Target: Beta-lactamase HcpA

Target sequence, which may be one domain of the protein; its residues carry no prefix below: MYRTGKGIKQDDFKAVKFYQKACDLKSGSGCFNLGIMYRTGKGIKQDDFKAVKFYQKACDLKSGSGCVNLGFMYELARALNKMILKQ

Starting design, an antibody Fv with heavy-chain residues marked H: and light-chain residues marked L:, each chain numbered sequentially: VH: QVQLVQSGAEVRKPGASVTVSCKTSGYNFSTSNFVWVRQAPGQGLEWMGVIGQLIDKEYFAQKFKGRVTLTRDTSTSTVFMELSSLRSDDTAIYYCARISLLRLGLVFIPLFAFWGQGTLVTVSS VL: DIVMTQSPLSLPVTPGEAASISCRSSQSLLLVFGDSYLDWYLQKPGQSPQLLIYLASNRFTGVPHRFSGSGSGTEFTLKISRVEAEDVGVYYCMQHASGYTFGQGTKVEIK

The two are predicted to dock like this:
Amino acid sequence: MYRTGKGIKQDDFKAVKFYQKACDLKSGSGCFNLGIMYRTGKGIKQDDFKAVKFYQKACDLKSGSGCVNLGFMYELARALNKMILKQ
Amino acid sequence: QVQLVQSGAEVRKPGASVTVSCKTSGYNFSTSNFVWVRQAPGQGLEWMGVIGQLIDKEYFAQKFKGRVTLTRDTSTSTVFMELSSLRSDDTAIYYCARISLLRLGLVFIPLFAFWGQGTLVTVSS
Amino acid sequence: DIVMTQSPLSLPVTPGEAASISCRSSQSLLLVFGDSYLDWYLQKPGQSPQLLIYLASNRFTGVPHRFSGSGSGTEFTLKISRVEAEDVGVYYCMQHASGYTFGQGTKVEIK
Repeated sequence: MYRTGKGIKQDDFKAVKFYQKACDLKSGSGCFNLGIMYRTGKGIKQDDFKAVKFYQKACDLKSGSGCVNLGFMYELARALNKMILKQ
Repeated sequence: QVQLVQSGAEVRKPGASVTVSCKTSGYNFSTSNFVWVRQAPGQGLEWMGVIGQLIDKEYFAQKFKGRVTLTRDTSTSTVFMELSSLRSDDTAIYYCARISLLRLGLVFIPLFAFWGQGTLVTVSS
Repeated sequence: DIVMTQSPLSLPVTPGEAASISCRSSQSLLLVFGDSYLDWYLQKPGQSPQLLIYLASNRFTGVPHRFSGSGSGTEFTLKISRVEAEDVGVYYCMQHASGYTFGQGTKVEIK
């Protein structure tokens, strides 16, 4: 695989498309990998709400990673809300 | 150190139920997730189900849905696996394992790093 | 459901000899970071399983360097560079991409 900065970004975009197809076909790991791409902003605009959506789908499809990371994102959201409300 | 100590061997007749306990120490029980795996004599390992705190969802291998109940007791740091409507092919060693979380950048990956000693359940008429 | 297939199922070895165990998945186990949802366990005689390798190639804490894992996607290999007597037992790969599935096991024994 060619690994230039340009090829890496194009490969990330193709990876997002692949994971979306896998998730549509009920792959738990496909949904989790797609959630990671949204979490990190690799190959797609970063979006934590979409990451949570796809972690939930992964968890529903018995991805252990999906379930754990869904729980972590909810704990993070709760901690951030507490910090904002104190201001 | 993390330790998981399981309850002793059990003998049951077909149609009965059995409960295996798994007591954990050396880590925060309230944030832990646990997996149950069994092994029939001379056979390989077979996943049964998961119970945990970070997401309020037990989930099971399809083979065991409707027969397996997973519960926990935070006051005693103990998880329980109950298998009902026992058959002779449920004879196996039953293991609990505690899931450890590996951090990989912004995400966590669950690992089965710590295992109980196993509990032999024998189902015979 | 994801099927995991190990080869060989029985592997007699002479101490000091290298050993190689293959594991194939019916579906891709690929993780975004170039790792795969594939772990290796050793079950020594009379003992509980112990984690050796996680995410295809990473040694778990305390695992001797003679153990190495490789592979990605659907094909994986566990190698033992020089088998010692304490390495006997049954080796299992396990996928965790969707549910959990162990391979059939590979029994490594001294011949």

Nothing here has been measured in a laboratory: the structures are modelled, and each effect is judged from how a structure prediction model scores the interface.

## Round 1: H:L101K

H:L101K, in CDR-H3, is predicted to improve binding over the starting design, and it becomes the current lead. H:Leu101 packs against Val68 of the target, and H:Lys101 keeps that same contact through the carbon chain below its charge. The new contacts appear elsewhere, in CDR-H2, where H:Leu54 now packs against Gly71 and Tyr74. Those added hydrophobic contacts may account for the gain, since the contact of residue 101 itself does not change.

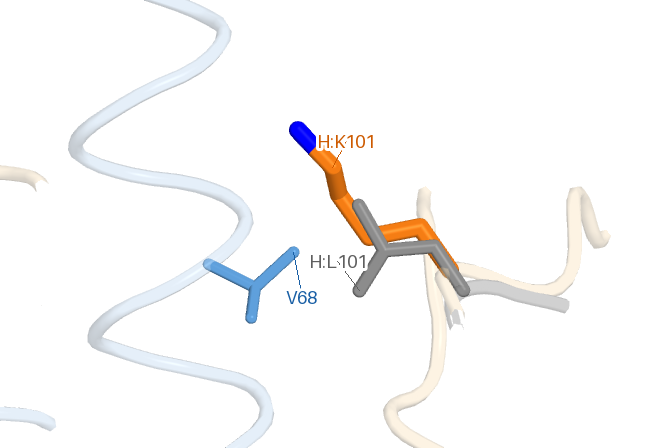
Close-up of H:L101K beside target residue Val68, with the old side chain in gray, the new one in orange and the target in blue. Only one of the repeated predictions is pictured each time, with dashes for its possible hydrogen bonds; only those that persist from model to model count as bonds in the text.

## Round 2: H:L54I with L:L30Y

This round pairs H:L54I in CDR-H2 with L:L30Y in CDR-L1. Together they are predicted to bind more tightly than the current lead, and both are carried forward. H:Leu54 packs on Gly71 and Tyr74; H:Ile54 keeps Gly71 and exchanges Tyr74 for Glu75, while neighboring H:Ile55 picks up Tyr74. In the light chain, the backbone of residue 30 hydrogen-bonds to Asn33 both before and after the change. The rearranged contacts in CDR-H2 are a possible source of the gain, but the two changes are made together, so neither can be credited alone.

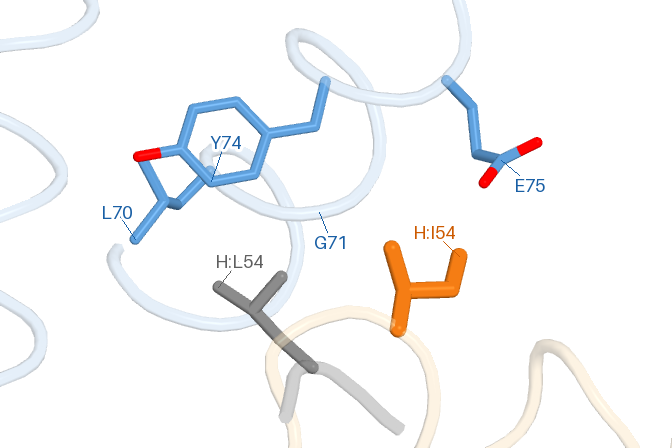
Close-up of H:L54I with target residues Leu70, Gly71, Tyr74 and Glu75.

## Round 3: H:F108Y

H:F108Y, in CDR-H3, is predicted to leave binding about where it was, so the current lead stands. H:Phe108 packs on Phe72 of the target, and its backbone hydrogen-bonds to Asn69. H:Tyr108 does both as well. The ring remains aromatic and gains only a hydroxyl, which makes no recorded contact of its own; that likely explains the lack of effect.

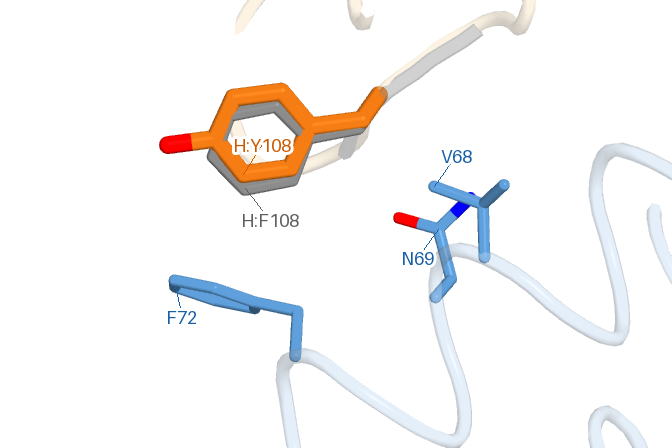
Close-up of H:F108Y with target residues Val68, Asn69 and Phe72.

## Round 4: H:K101Y with H:L106Y

H:K101Y and H:L106Y, both in CDR-H3, are tried together. The pair is predicted to impair binding severely, and the current lead is kept. At position 101, tyrosine still packs on Val68, as lysine does. More changes at position 106: H:Leu106 packs on Arg39 and Thr40 and makes a backbone hydrogen bond to Arg39, whereas H:Tyr106 keeps only the packing on Arg39. The larger ring may fit this spot poorly, but the pair does not show how much of the loss belongs to each change.

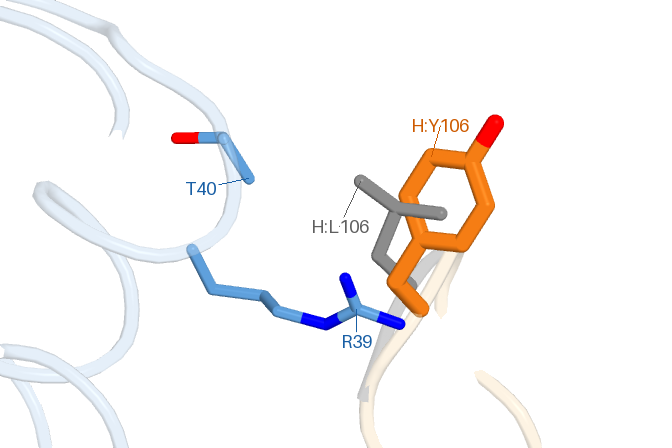
Close-up of H:L106Y with target residues Arg39 and Thr40.

## Round 5: L:F33Y

With L:F33Y, in CDR-L1, predicted binding is essentially unchanged, and the current lead remains. In the lead, L:Phe33 packs on Met37 and Lys42 of the target. L:Tyr33 has only loose contacts, spread over Thr4, Gly5, Met37, Thr40 and Lys42. That the looser packing costs nothing suggests this side chain contributes little to the predicted interface.

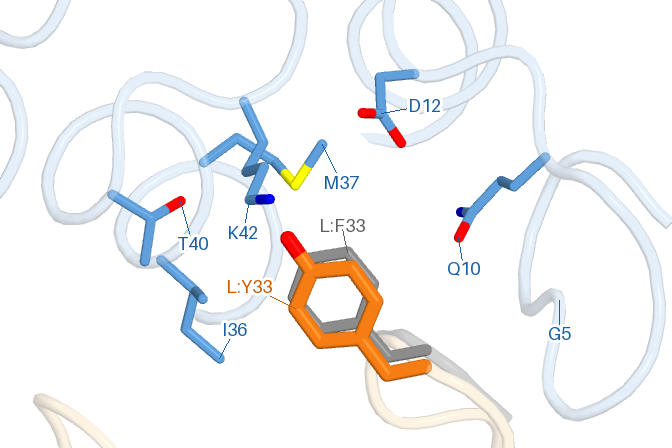
Close-up of L:F33Y with nearby target residues including Ile36, Met37, Thr40 and Lys42.

## Round 6: H:I55M

H:I55M, in CDR-H2, is predicted to make no real difference, and it is not carried forward. H:Ile55 packs on Leu70, Gly71 and Tyr74. H:Met55 holds Gly71 and Tyr74, gives up Leu70 and reaches Glu75, while H:Ile54 next to it loses its packing on Gly71 and Glu75. Methionine is also hydrophobic and seems to take over contacts its neighbor had made, so gains and losses may roughly cancel.

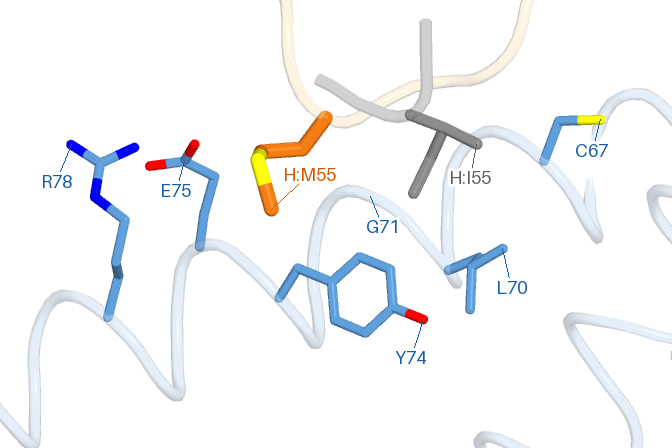
Close-up of H:I55M with target residues including Leu70, Gly71, Tyr74 and Glu75.

## Round 7: H:K57R

H:K57R, in CDR-H2, is predicted to bind about as well as the current lead, which stays in place. H:Lys57 forms a salt bridge with Asp60 and packs on Cys59. H:Arg57 preserves the salt bridge, loses the packing on Cys59 and gains a hydrogen bond to Gln56. Both side chains are positively charged, which suits the acidic Asp60 and probably explains the similar result.

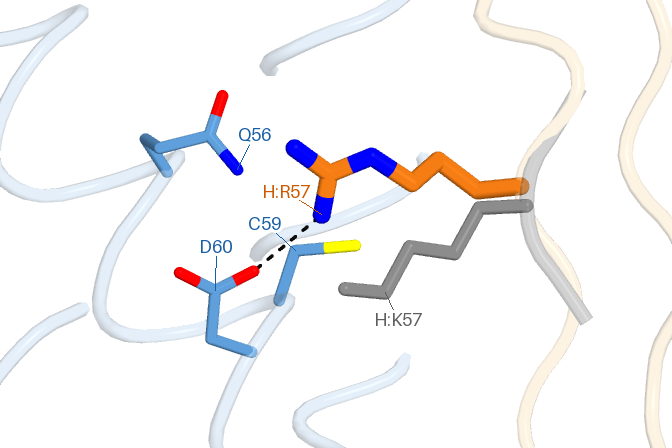
Close-up of H:K57R with target residues Gln56, Cys59 and Asp60.

## Round 8: H:F108Q

H:F108Q returns to the CDR-H3 position of round 3, and again predicted binding hardly moves; the current lead is retained. In place of the aromatic ring, H:Gln108 offers a polar side chain that still packs on Phe72 and also touches Val68. The backbone hydrogen bond to Asn69 persists, and H:Arg103 gains packing on Phe72. Because that backbone bond does not depend on the side chain, it may help this position tolerate the swap.

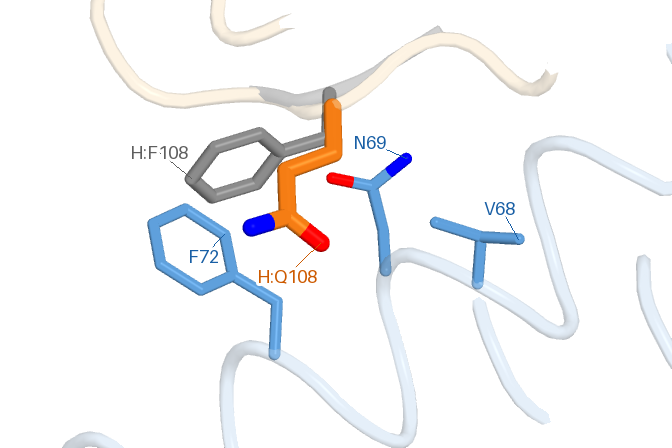
Close-up of H:F108Q with target residues Val68, Asn69 and Phe72.

## Round 9: H:F108L

H:F108L is likewise predicted to have no clear effect, and the current lead does not change. H:Leu108 packs on Phe72 and Val68 and keeps the backbone hydrogen bond to Asn69, while H:Pro110 gains packing on Val68. Leucine is smaller than phenylalanine but still hydrophobic, which is consistent with the preserved contacts.

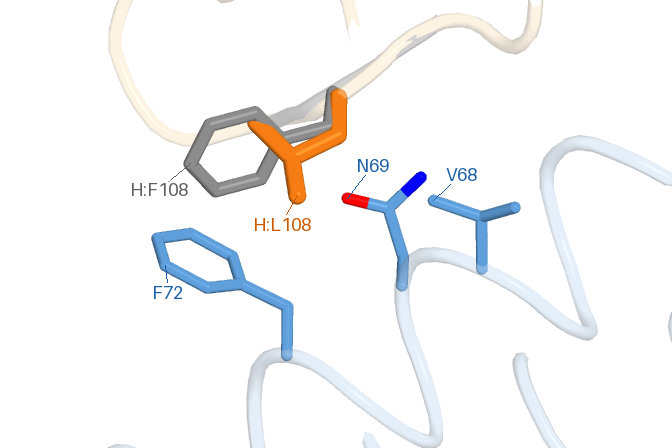
Close-up of H:F108L with target residues Val68, Asn69 and Phe72.

## Round 10: L:L31Y with L:Y100H

L:L31Y in CDR-L1 and L:Y100H in CDR-L3 are made together. The combination is predicted to bind more weakly, and the current lead is kept. L:Leu31 packs on Phe32, but L:Tyr31 has only slight contact with Tyr19, Asn33 and Ile36. L:Tyr100 grazes Gly64, and L:His100 makes no steady contact. The backbone of L:Val32 gains a hydrogen bond to Asn33, while across the interface H:Ile54 loses Glu75 and H:Ile55 loses Tyr74. The combined loss of packing may outweigh the new bond, though the share of each change is unknown.

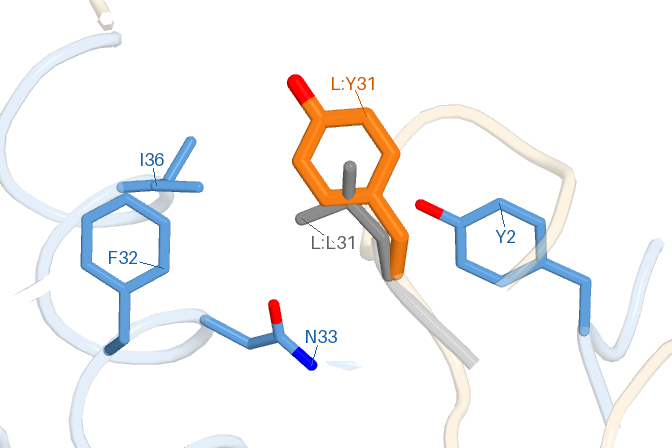
Close-up of L:L31Y with target residues Tyr2, Phe32, Asn33 and Ile36.

## Round 11: H:G52Y

H:G52Y, in CDR-H2, is predicted to improve binding, and it becomes part of the current lead. H:Gly52 has no steady contact with the target; H:Tyr52 packs on Cys67 and Val68. Nearby, H:Tyr59 gains packing on Cys59 and a side-chain hydrogen bond to that residue's backbone. There are losses too: H:Lys57 gives up its salt bridge with Asp60 and its packing on Cys59, and the backbone hydrogen bond between L:Ala97 and Ser29 disappears. A large aromatic side chain where glycine offers none probably brings enough new contact to outweigh them.

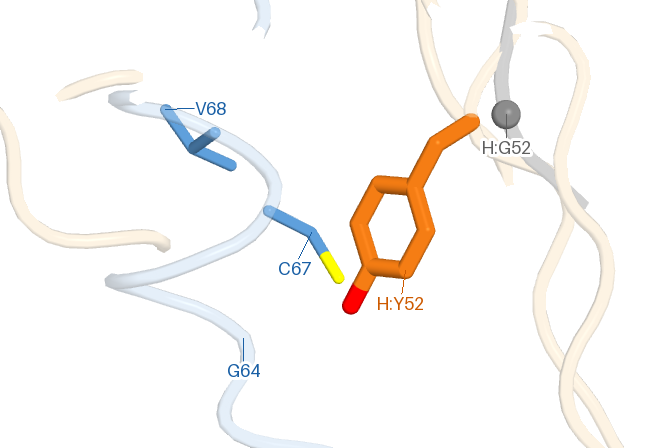
Close-up of H:G52Y with target residues Gly64, Cys67 and Val68.

## Round 12: L:L31M

L:L31M, in CDR-L1, is predicted to match the current lead without surpassing it, so it is set aside. L:Leu31 packs on Phe32, while L:Met31 only brushes Asn33 and Ile36. In the heavy chain, H:Ile54 gains Tyr74 and H:Val107 loses Asn69. Both side chains are hydrophobic and of similar size, which may be why the change is tolerated.

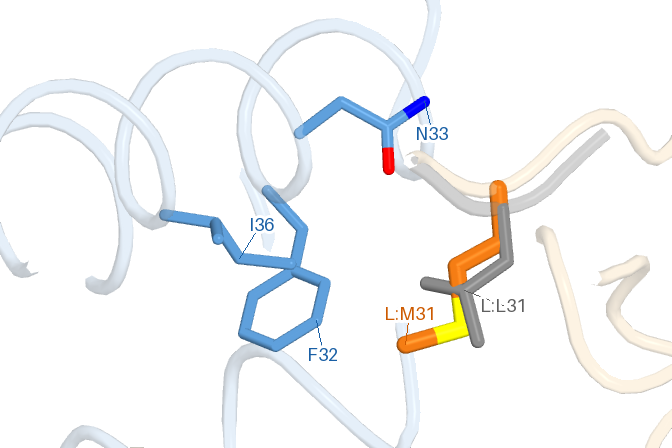
Close-up of L:L31M with target residues Phe32, Asn33 and Ile36.

## Round 13: L:G99P

L:G99P, in CDR-L3, is predicted to be neutral, and the current lead carries on. L:Gly99 shares a backbone-to-backbone hydrogen bond with Lys62; L:Pro99 loses it and packs on Lys62 instead. Elsewhere, H:Thr31 gains Glu75, while H:Tyr59 loses Cys67, H:Phe60 loses its backbone hydrogen bond to Lys62 and H:Val107 loses Asn69. With so many contacts lost, the contacts alone do not explain why the prediction holds steady.

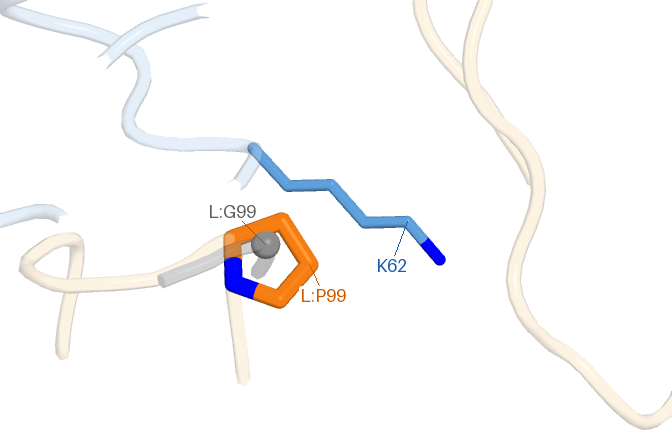
Close-up of L:G99P with target residue Lys62.

## Round 14: L:Y30Q

L:Y30Q, in CDR-L1, is predicted to bind much like the current lead, which is retained. L:Tyr30 packs on Arg3 and hydrogen-bonds to Asn33 through its backbone. L:Gln30 loses the packing but keeps the bond, and H:Ile54 gains Tyr74. The packing on Arg3 therefore seems to add little.

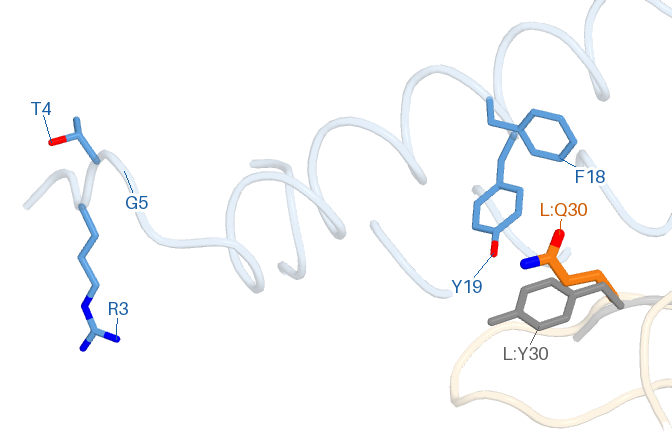
Close-up of L:Y30Q with target residues including Arg3, Thr4 and Tyr19.

## Round 15: H:F108L

H:F108L is tried again, now alongside H:Tyr52, and is once more predicted to change little; the current lead keeps H:Phe108. As in round 9, leucine packs on Val68 and Phe72, and the backbone hydrogen bond to Asn69 remains. The preserved contacts fit the repeated result.

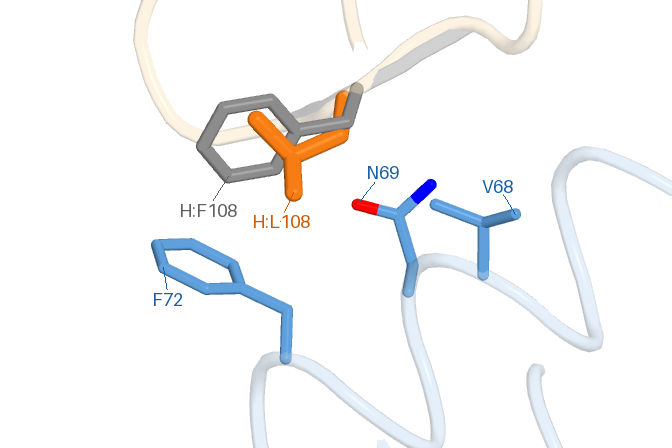
Close-up of H:F108L, in the design carrying H:Tyr52, with target residues Val68, Asn69 and Phe72.

## Round 16: L:N58S

L:N58S, in CDR-L2, is predicted to have no appreciable effect, and it is not adopted. Neither L:Asn58 nor L:Ser58 makes steady contact with the target, so exchanging one small polar side chain for another has little to act on.

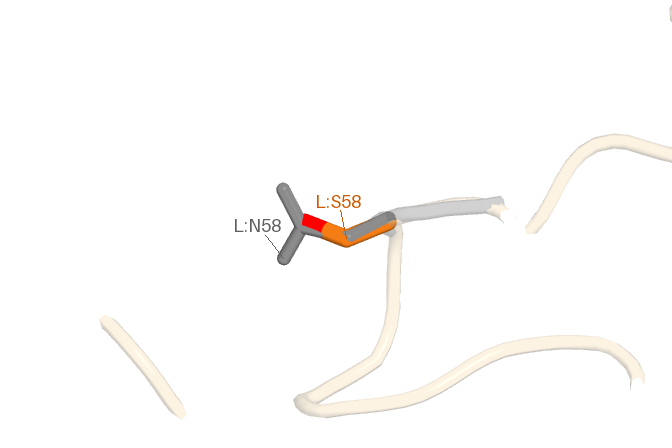
Close-up of L:N58S, with no target residue close enough to be drawn.

## Final design

The best design is the lead from round 11, carrying H:L101K, H:L54I, L:L30Y and H:G52Y. It is predicted to bind far more tightly than the starting design.

Final sequence: VH: QVQLVQSGAEVRKPGASVTVSCKTSGYNFSTSNFVWVRQAPGQGLEWMGVIYQIIDKEYFAQKFKGRVTLTRDTSTSTVFMELSSLRSDDTAIYYCARISKLRLGLVFIPLFAFWGQGTLVTVSS VL: DIVMTQSPLSLPVTPGEAASISCRSSQSLYLVFGDSYLDWYLQKPGQSPQLLIYLASNRFTGVPHRFSGSGSGTEFTLKISRVEAEDVGVYYCMQHASGYTFGQGTKVEIK

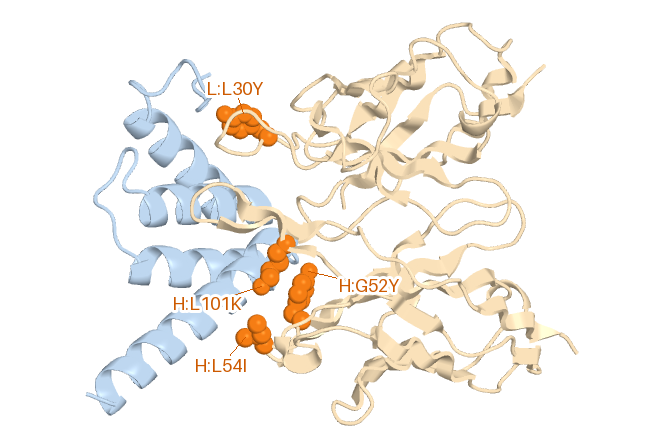
The whole final complex, with the target in pale blue, the binder in pale orange and the side chains that differ from the start as orange spheres.

## What this target wants from a binder

The predictions favor a hydrophobic and aromatic surface from CDR-H2. A large aromatic at H:52 covers Cys67 and Val68, H:Tyr59 packs nearby, and hydrophobic side chains at H:54 and H:55 meet Leu70, Gly71, Tyr74 and Glu75. A positive charge at H:57 can pair with Asp60, but the best design does without that salt bridge.

In CDR-H3, lysine is favored over leucine at H:101. Leucine at H:106 suits Arg39 and Thr40, and tyrosines at 101 and 106 together are best avoided, though which one does the harm is unresolved. H:108 accepts phenylalanine, tyrosine, glutamine or leucine, all of which keep the backbone bond to Asn69 and the packing on Phe72.

In the light chain, leucine or methionine serves at L:31. Tyrosine there is disfavored only in combination with L:Y100H, so that caution is tentative. L:30, L:33, L:58 and L:99 tolerate the substitutions tried, which makes them less promising places to seek a large predicted gain.